# Designing a minibinder for a penicillinase repressor

The target was the penicillinase repressor from Micromonospora.

Target sequence: MTRLGDLERAVMDVLWDTVPATSGGVTVREVAEALDGRELAYTTVMTVLDRLAGKGMVQREREGRAWRYRAAASREAHIAQLMLDALDLGGSRDAALVRFARSVTGTEADVLRAALGAEAGLTAPTTAPAAQPATGPAGADGATDR

Starting binder sequence: SLSNLSSEEKIRYILALALIEYARFIVAMDKAGGDEEKKKEVIKRFDAQKKALKKYAKKILAEDDDQ

Predicted starting complex, target first:
Amino acid sequence: MTRLGDLERAVMDVLWDTVPATSGGVTVREVAEALDGRELAYTTVMTVLDRLAGKGMVQREREGRAWRYRAAASREAHIAQLMLDALDLGGSRDAALVRFARSVTGTEADVLRAALGAEAGLTAPTTAPAAQPATGPAGADGATDR
Amino acid sequence: SLSNLSSEEKIRYILALALIEYARFIVAMDKAGGDEEKKKEVIKRFDAQKKALKKYAKKILAEDDDQ
Repeated sequence: MTRLGDLERAVMDVLWDTVPATSGGVTVREVAEALDGRELAYTTVMTVLDRLAGKGMVQREREGRAWRYRAAASREAHIAQLMLDALDLGGSRDAALVRFARSVTGTEADVLRAALGAEAGLTAPTTAPAAQPATGPAGADGATDR
Repeated sequence: SLSNLSSEEKIRYILALALIEYARFIVAMDKAGGDEEKKKEVIKRFDAQKKALKKYAKKILAEDDDQ
């Protein structure tokens, strides 16, 4: 990957970390202001947003009198999709899962046992990177991206 | 094959399966957005997948206890 990947990530972090005031997201100016410590030109931020939109990572919507930008998927969904894609990349999903199983710790296994026995703690999805939280959704599954 | 896995490794394999189903759920819930009917369908399917995984886990772990 390239230096452009780093700036693209910084822009995505702004989009993911900004609490949307409206359903449409944020403006180029708001992104540039959030990145003010990088001293980026307004046009650079707009160019990166356009590139991310071309990759399908950002959507643009007209809301009110301004164009606003938002991440096409939440940070958690983006990471989840990367994990699913990586499992398909190796040619043998079962082999990859067996190797993952051999690499996890006994603590992670204890968490699984507790979760399968308790179940009730499923909530918002904040857990995949932390290997624990009960943010798991109560009773949903992937219907659209199978 | 799973027959090559120790009891501890079988538990970890089940964890990996659970994480994958959770990842699928995260993606599907995100795609449903504000569509409450789609959200309900996604949740129902995840509940079904969790139940299936729990049955599978109990079967595998019970086979080890019989040893």

All structures and binding effects described here were predicted by computer, not measured in a laboratory.

## The far end of helix 1 and positions off the interface

Trial 1 changed the binder's F to M at position 25 and D to P at position 30, both in helix 1. F25 had no stable contact with the target, while D30 lay against target A73 and A77 and hydrogen-bonded to S74, including its backbone. Compared with the starting design, the first running best, the variant showed a loss of predicted affinity. It could not be placed reliably on the target. Proline lacks aspartate's hydrogen-bonding side chain and strains helices, so it was the likelier cause.

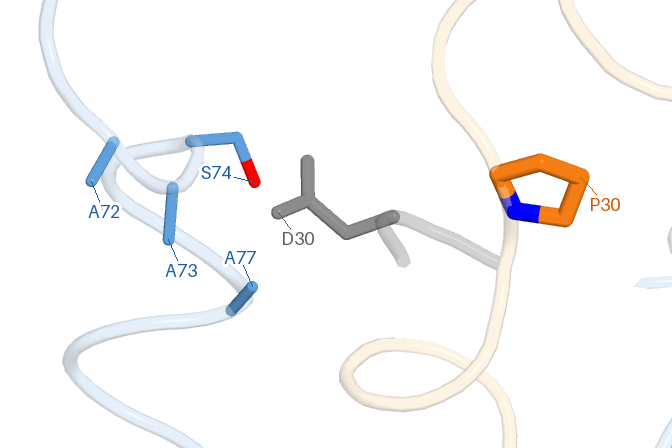
D to P at position 30 near target A73, S74 and A77, with the variant overlaid on the earlier pose, the old side chain gray, the new one orange and target residues blue. Dashes in these pictures mark polar contacts in a single prediction; some don't hold up in repeat predictions, and the text doesn't count them.

Trial 2 changed L to A at position 17, which grazed target L97, and A to I at position 28, which had no lasting contact. Predicted binding came out weaker than for the running best. Again no trustworthy pose emerged, and the sparse original contacts did not explain the loss.

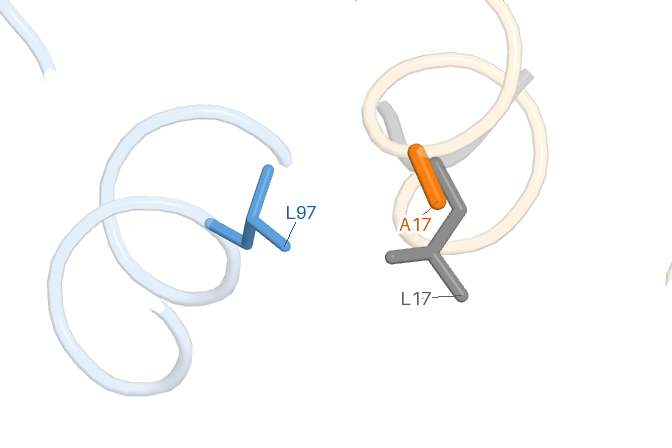
L to A at position 17, beside target L97.

Trial 3 changed E to R at position 41 and K to E at position 44, helix 2 sites that did not engage the target. Together, these charge reversals appeared binding-neutral in the prediction and were not kept. The binder moved, but both sites stayed clear of the target, which probably explained the tolerance.

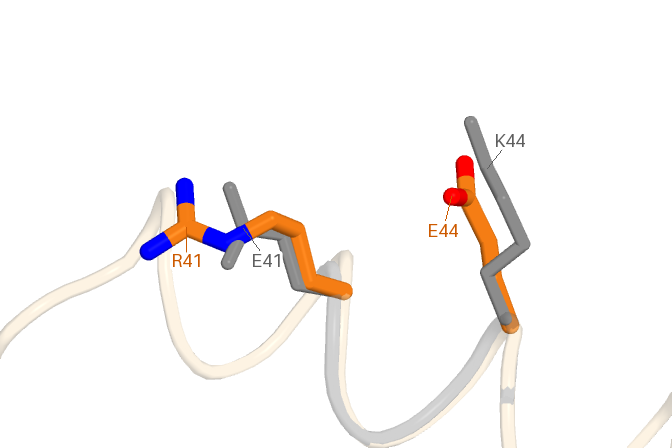
E to R at position 41 and K to E at position 44, with the old binder overlaid on the new pose and no target residue close enough to draw.

## The middle of helix 1 and its neighbors

Trial 4 changed Y to R at position 22 and, in helix 2, D to E at position 47. Neither old residue had a consistent target contact. The result was a large predicted gain, and this variant became the running best. In a shifted pose, R22 rested on target L116 and formed a salt bridge with E119, while E47 stayed uninvolved. Binder L15 and L53 gained target L116 and A120, respectively, though binder E9 lost its salt bridge to target R102. Arginine probably suited this spot because its long stem could cover a leucine while its charged tip reached a glutamate.

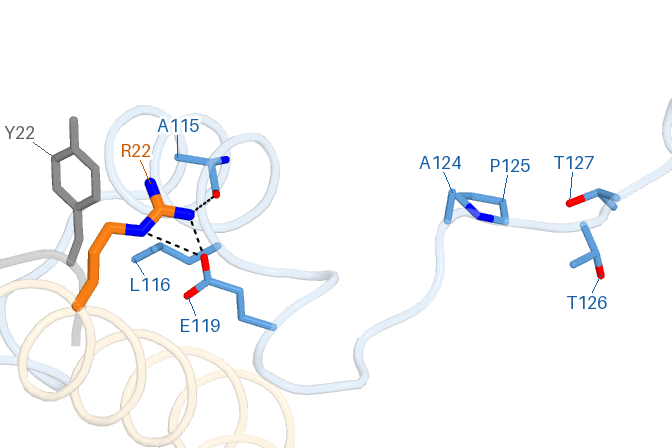
Y to R at position 22, near target A115, L116 and E119.

Trial 5 changed R to F at position 24 and L to V at position 61. R24 lay against target L84, close to the like-charged R93, and L61 brushed target L122. The pair likely disfavored complex formation strongly, according to the model. F24 contacted both L84 and R93, and V61 still brushed L122. Removing an apparent charge repulsion thus brought no net benefit, and the contacts offered little explanation.

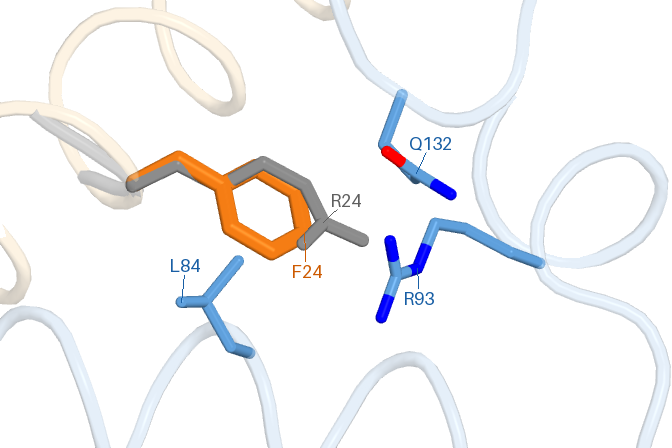
R to F at position 24 near target L84 and R93, with the old binder overlaid on the new pose.

Trial 6 changed Y to F at position 13, which sat on target L97 and V98, and D to E at position 30, the hydrogen-bonding partner of target S74. Relative to the running best, the variant lost predicted affinity. F13 kept the same neighbors, but E30 retained only the backbone bond to S74. Glutamate may have been too long to reproduce aspartate's geometry, although the missing tyrosine hydroxyl could also have mattered.

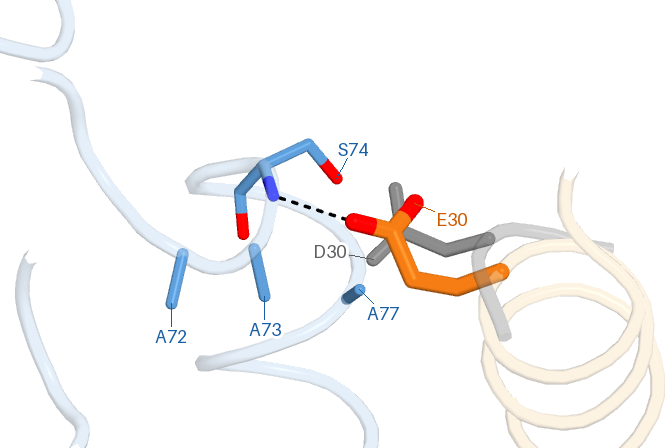
D to E at position 30, near target A73, S74 and A77.

Trial 7 changed R to N at position 22, which held target L116 and E119, and K to E at position 55, which had no regular target partner. Modelled binding came out far weaker than for the running best. Neither new residue engaged the target, the binder shifted, and its K50 and L53 left target E119 and A120. Short, neutral asparagine presumably could replace neither arginine's reach nor its charge.

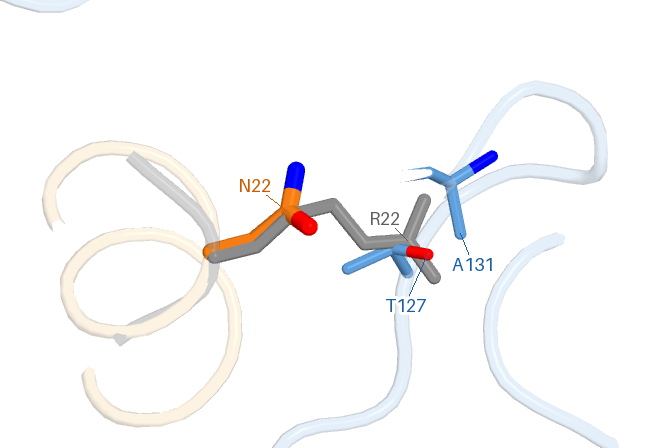
R to N at position 22 near target T127 and A131, with the old binder overlaid on the new pose.

Trial 8 changed R to D at position 24, next to target L84 and R93, and A to Y at position 57, which skimmed target A120. Together, the changes appeared to disfavor predicted binding heavily. D24 still touched L84 but formed no salt bridge with R93. Y57 hydrogen-bonded to target R113, yet the pose moved and helix 2 lost contacts with target E119 and A120. The bulky ring may have displaced that helix.

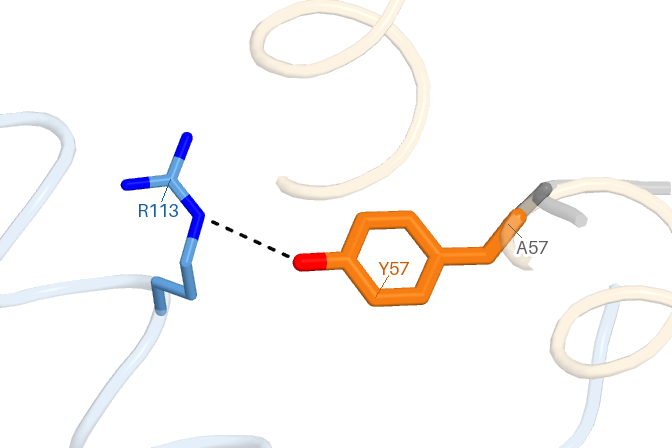
A to Y at position 57 near target R113, with the old binder overlaid on the new pose.

Trial 9 changed L to Q at position 15 and A to K at position 18. L15 nestled among target L112, R113, L116 and L122, and A18 lay against L116. The outcome was a large computed loss relative to the running best. Q15 only grazed R113 and K18 only grazed L122, while the binder moved and its R22 lost the salt bridge to target E119. Polar side chains were probably a poor match for this leucine-rich patch.

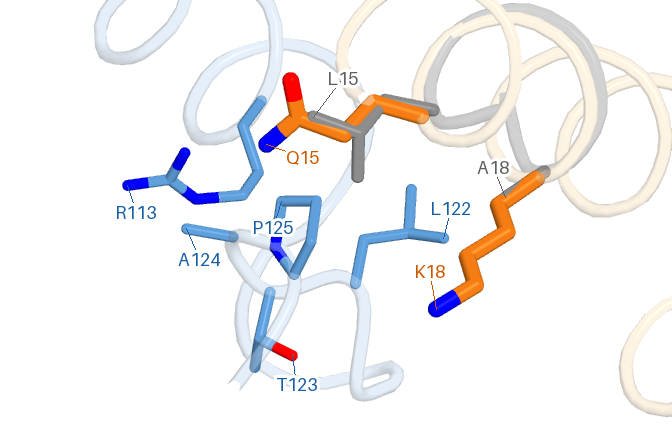
L to Q at position 15 and A to K at position 18 near target R113 and L122, with the old binder overlaid on the new pose.

## The face along target A73 to V98

Trial 10 changed A to L at position 23, which faced target A80 and L84, and D to S at position 64, a loop site without persistent target contact. The pair was predicted to favor complex formation and entered the running best. L23 kept both neighbors and also reached target M83, while S64 stayed free. Leucine plausibly filled hydrophobic space that alanine had left open, though it was not tested alone.

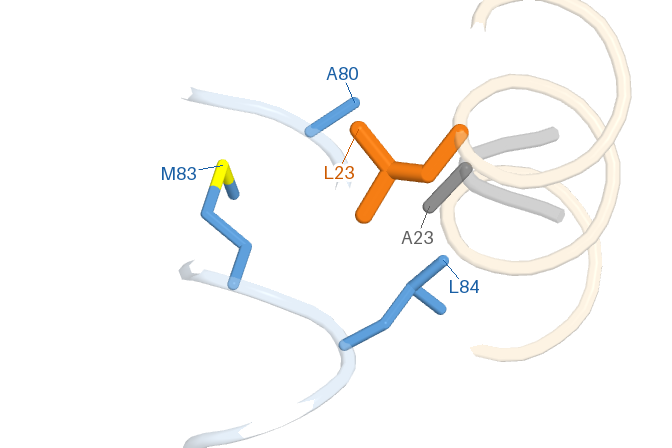
A to L at position 23, among target A80, M83 and L84.

Trial 11 changed Y to W at position 13, over target L97 and V98, and D to T at position 30, at target S74. Against the running best, the variant showed a steep drop in predicted affinity. W13 kept the same partners, but T30 made no hydrogen bond to S74, and binder N4 and L5 lost target R102. As with glutamate, disturbing the S74 bonds was a likely cost, and the larger ring may have added to it.

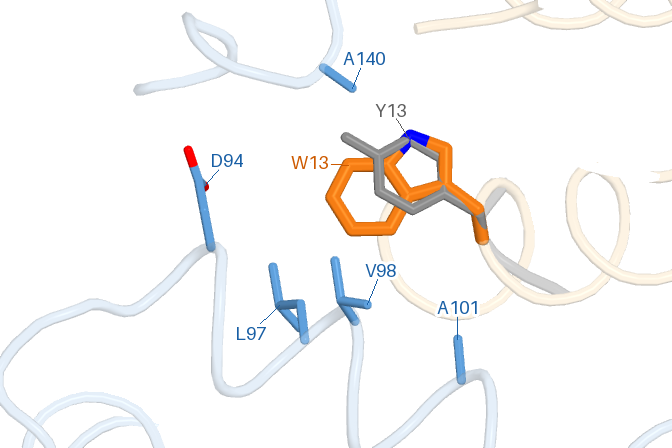
Y to W at position 13 near target L97, V98 and A101, with the old binder overlaid on the new pose.

Trial 12 changed V to K at position 27, which met target A80 and Q81, and Q to A at position 67, the unengaged binder terminus. Computed binding came out weaker than for the running best. A67 remained unengaged and K27 added a hydrogen bond to Q81, but binder R24, I26 and D30 lost target L84, A80 and A73, respectively. Compact valine probably let this stretch of helix sit more snugly.

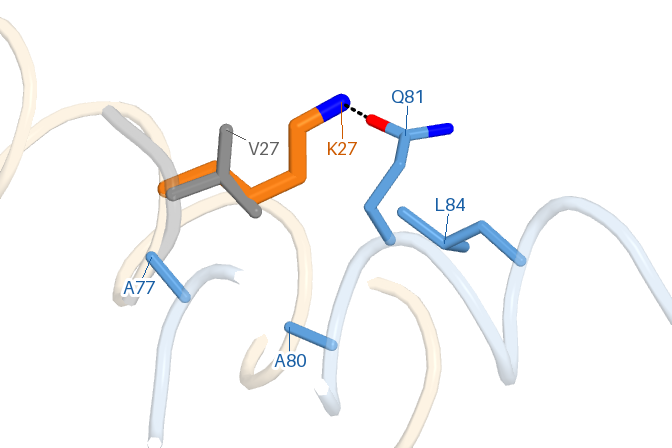
V to K at position 27, near target A80, Q81 and L84.

Trial 13 changed I to V at position 20, which touched target L87, R93 and L97, and R to K at position 24, beside target L84 and R93. Together, the changes appeared to favor binding in the model, and both joined the running best. V20 gave up L87, K24 kept arginine's surroundings, and binder R12 gained contact with target V104 and A109. Slightly smaller side chains may have let helix 1 settle better, but neither could be credited alone.

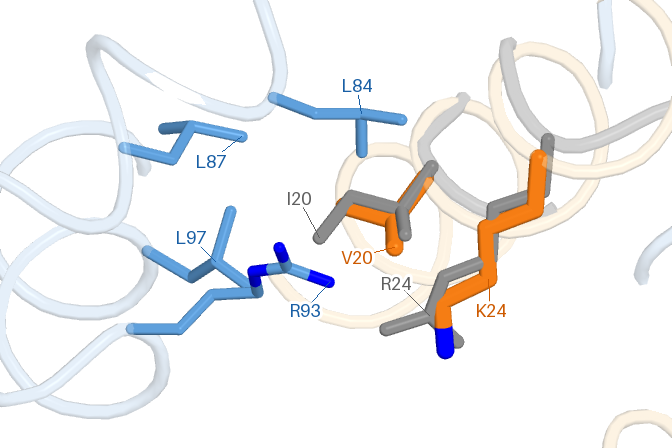
I to V at position 20 and R to K at position 24, near target L84, L87, R93 and L97.

## The side facing target L112 to L122

Trial 14 changed R to M at position 22, the partner of target L116 and E119, and K to A at position 24, which leaned on target L84. The prediction was a loss relative to the running best. M22 preserved the L116 contact but could not form the salt bridge, and A24 scarcely reached L84. Together with the asparagine variant, this suggested that position 22 benefited from both length and positive charge.

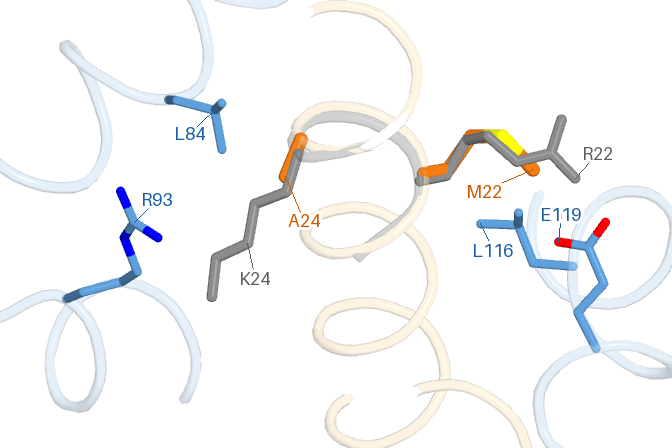
R to M at position 22 and K to A at position 24, near target L84, R93, L116 and E119.

Trial 15 changed A to R at position 18, which lightly touched target L116, E119 and A120, and L to I at position 23, set against target A80, M83 and L84. The pair was predicted to disfavor complex formation strongly. R18 contacted its neighbors more fully and formed a salt bridge with E119, and I23 kept leucine's partners, so the contacts did not account for the loss. Crowding at position 18, also possible with the earlier lysine, or isoleucine's different branching may have been responsible.

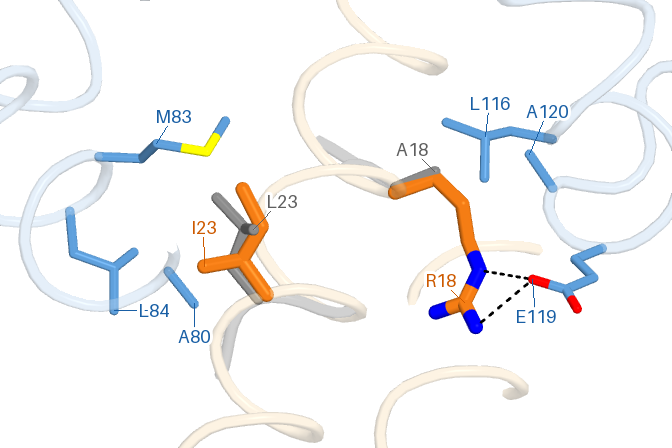
A to R at position 18 and L to I at position 23, near target A80, M83, L84, L116, E119 and A120.

Trial 16 changed E to W at position 9, which lay against target R102, and L to F at position 15, within the patch of target L112, R113, L116 and L122. Compared with the running best, predicted affinity fell sharply. W9 touched target A101 and R102, but the pose shifted and F15 retained only R113. Since glutamine had also lost these leucine contacts, the site seemed to need leucine's shape as well as its hydrophobicity.

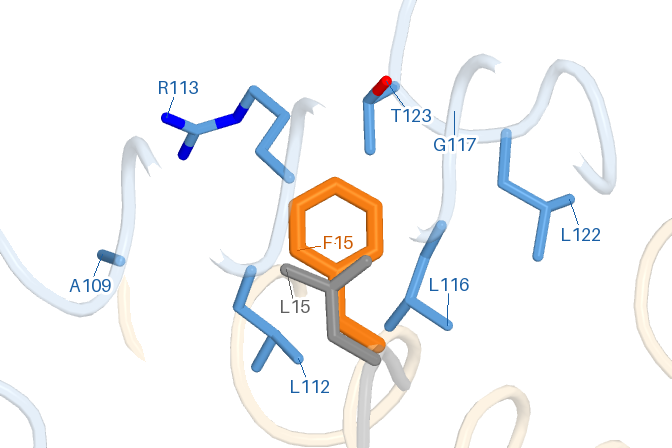
L to F at position 15, near target L112, R113, L116 and L122.

## The whole interface

The best design overall came from trial 13. It carried V20, R22, L23, K24, E47 and S64, had a confidently modelled interface, and was predicted to bind far better than the starting design.

Final binder sequence: SLSNLSSEEKIRYILALALVERLKFIVAMDKAGGDEEKKKEVIKRFEAQKKALKKYAKKILAESDDQ

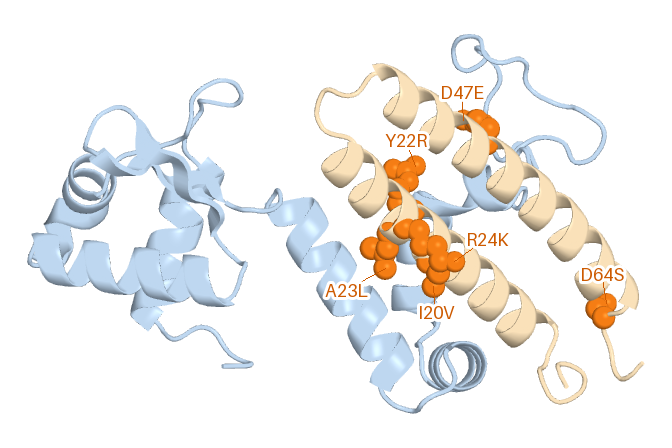
The final complex, with the target pale blue, the binder pale orange and side chains that differ from the start as orange spheres.

Because changes came in pairs, individual preferences remained inferences. The predictions favored an interface carried by helix 1, with binder K50, L53 and K54 in helix 2 supporting it at target E119 to G121. They favored a long, positive side chain at binder position 22 for target L116 and E119, and aspartate at 30 for target S74. Among nonpolar contacts, they favored leucine at 15 for the patch around target L116, leucine at 23 for target A80, M83 and L84, and compact valines at 20 and 27. Tyrosine at 13 suited target L97 and V98, and lysine at 24 was favored despite the nearby target R93.

The predictions argued against polar or aromatic replacements at binder position 15, long side chains at 18, bulk at 57, and giving up D30 or the positive charges at 22 and 24. An added hydrogen bond or salt bridge did not by itself improve predicted binding, particularly when neighboring contacts were lost.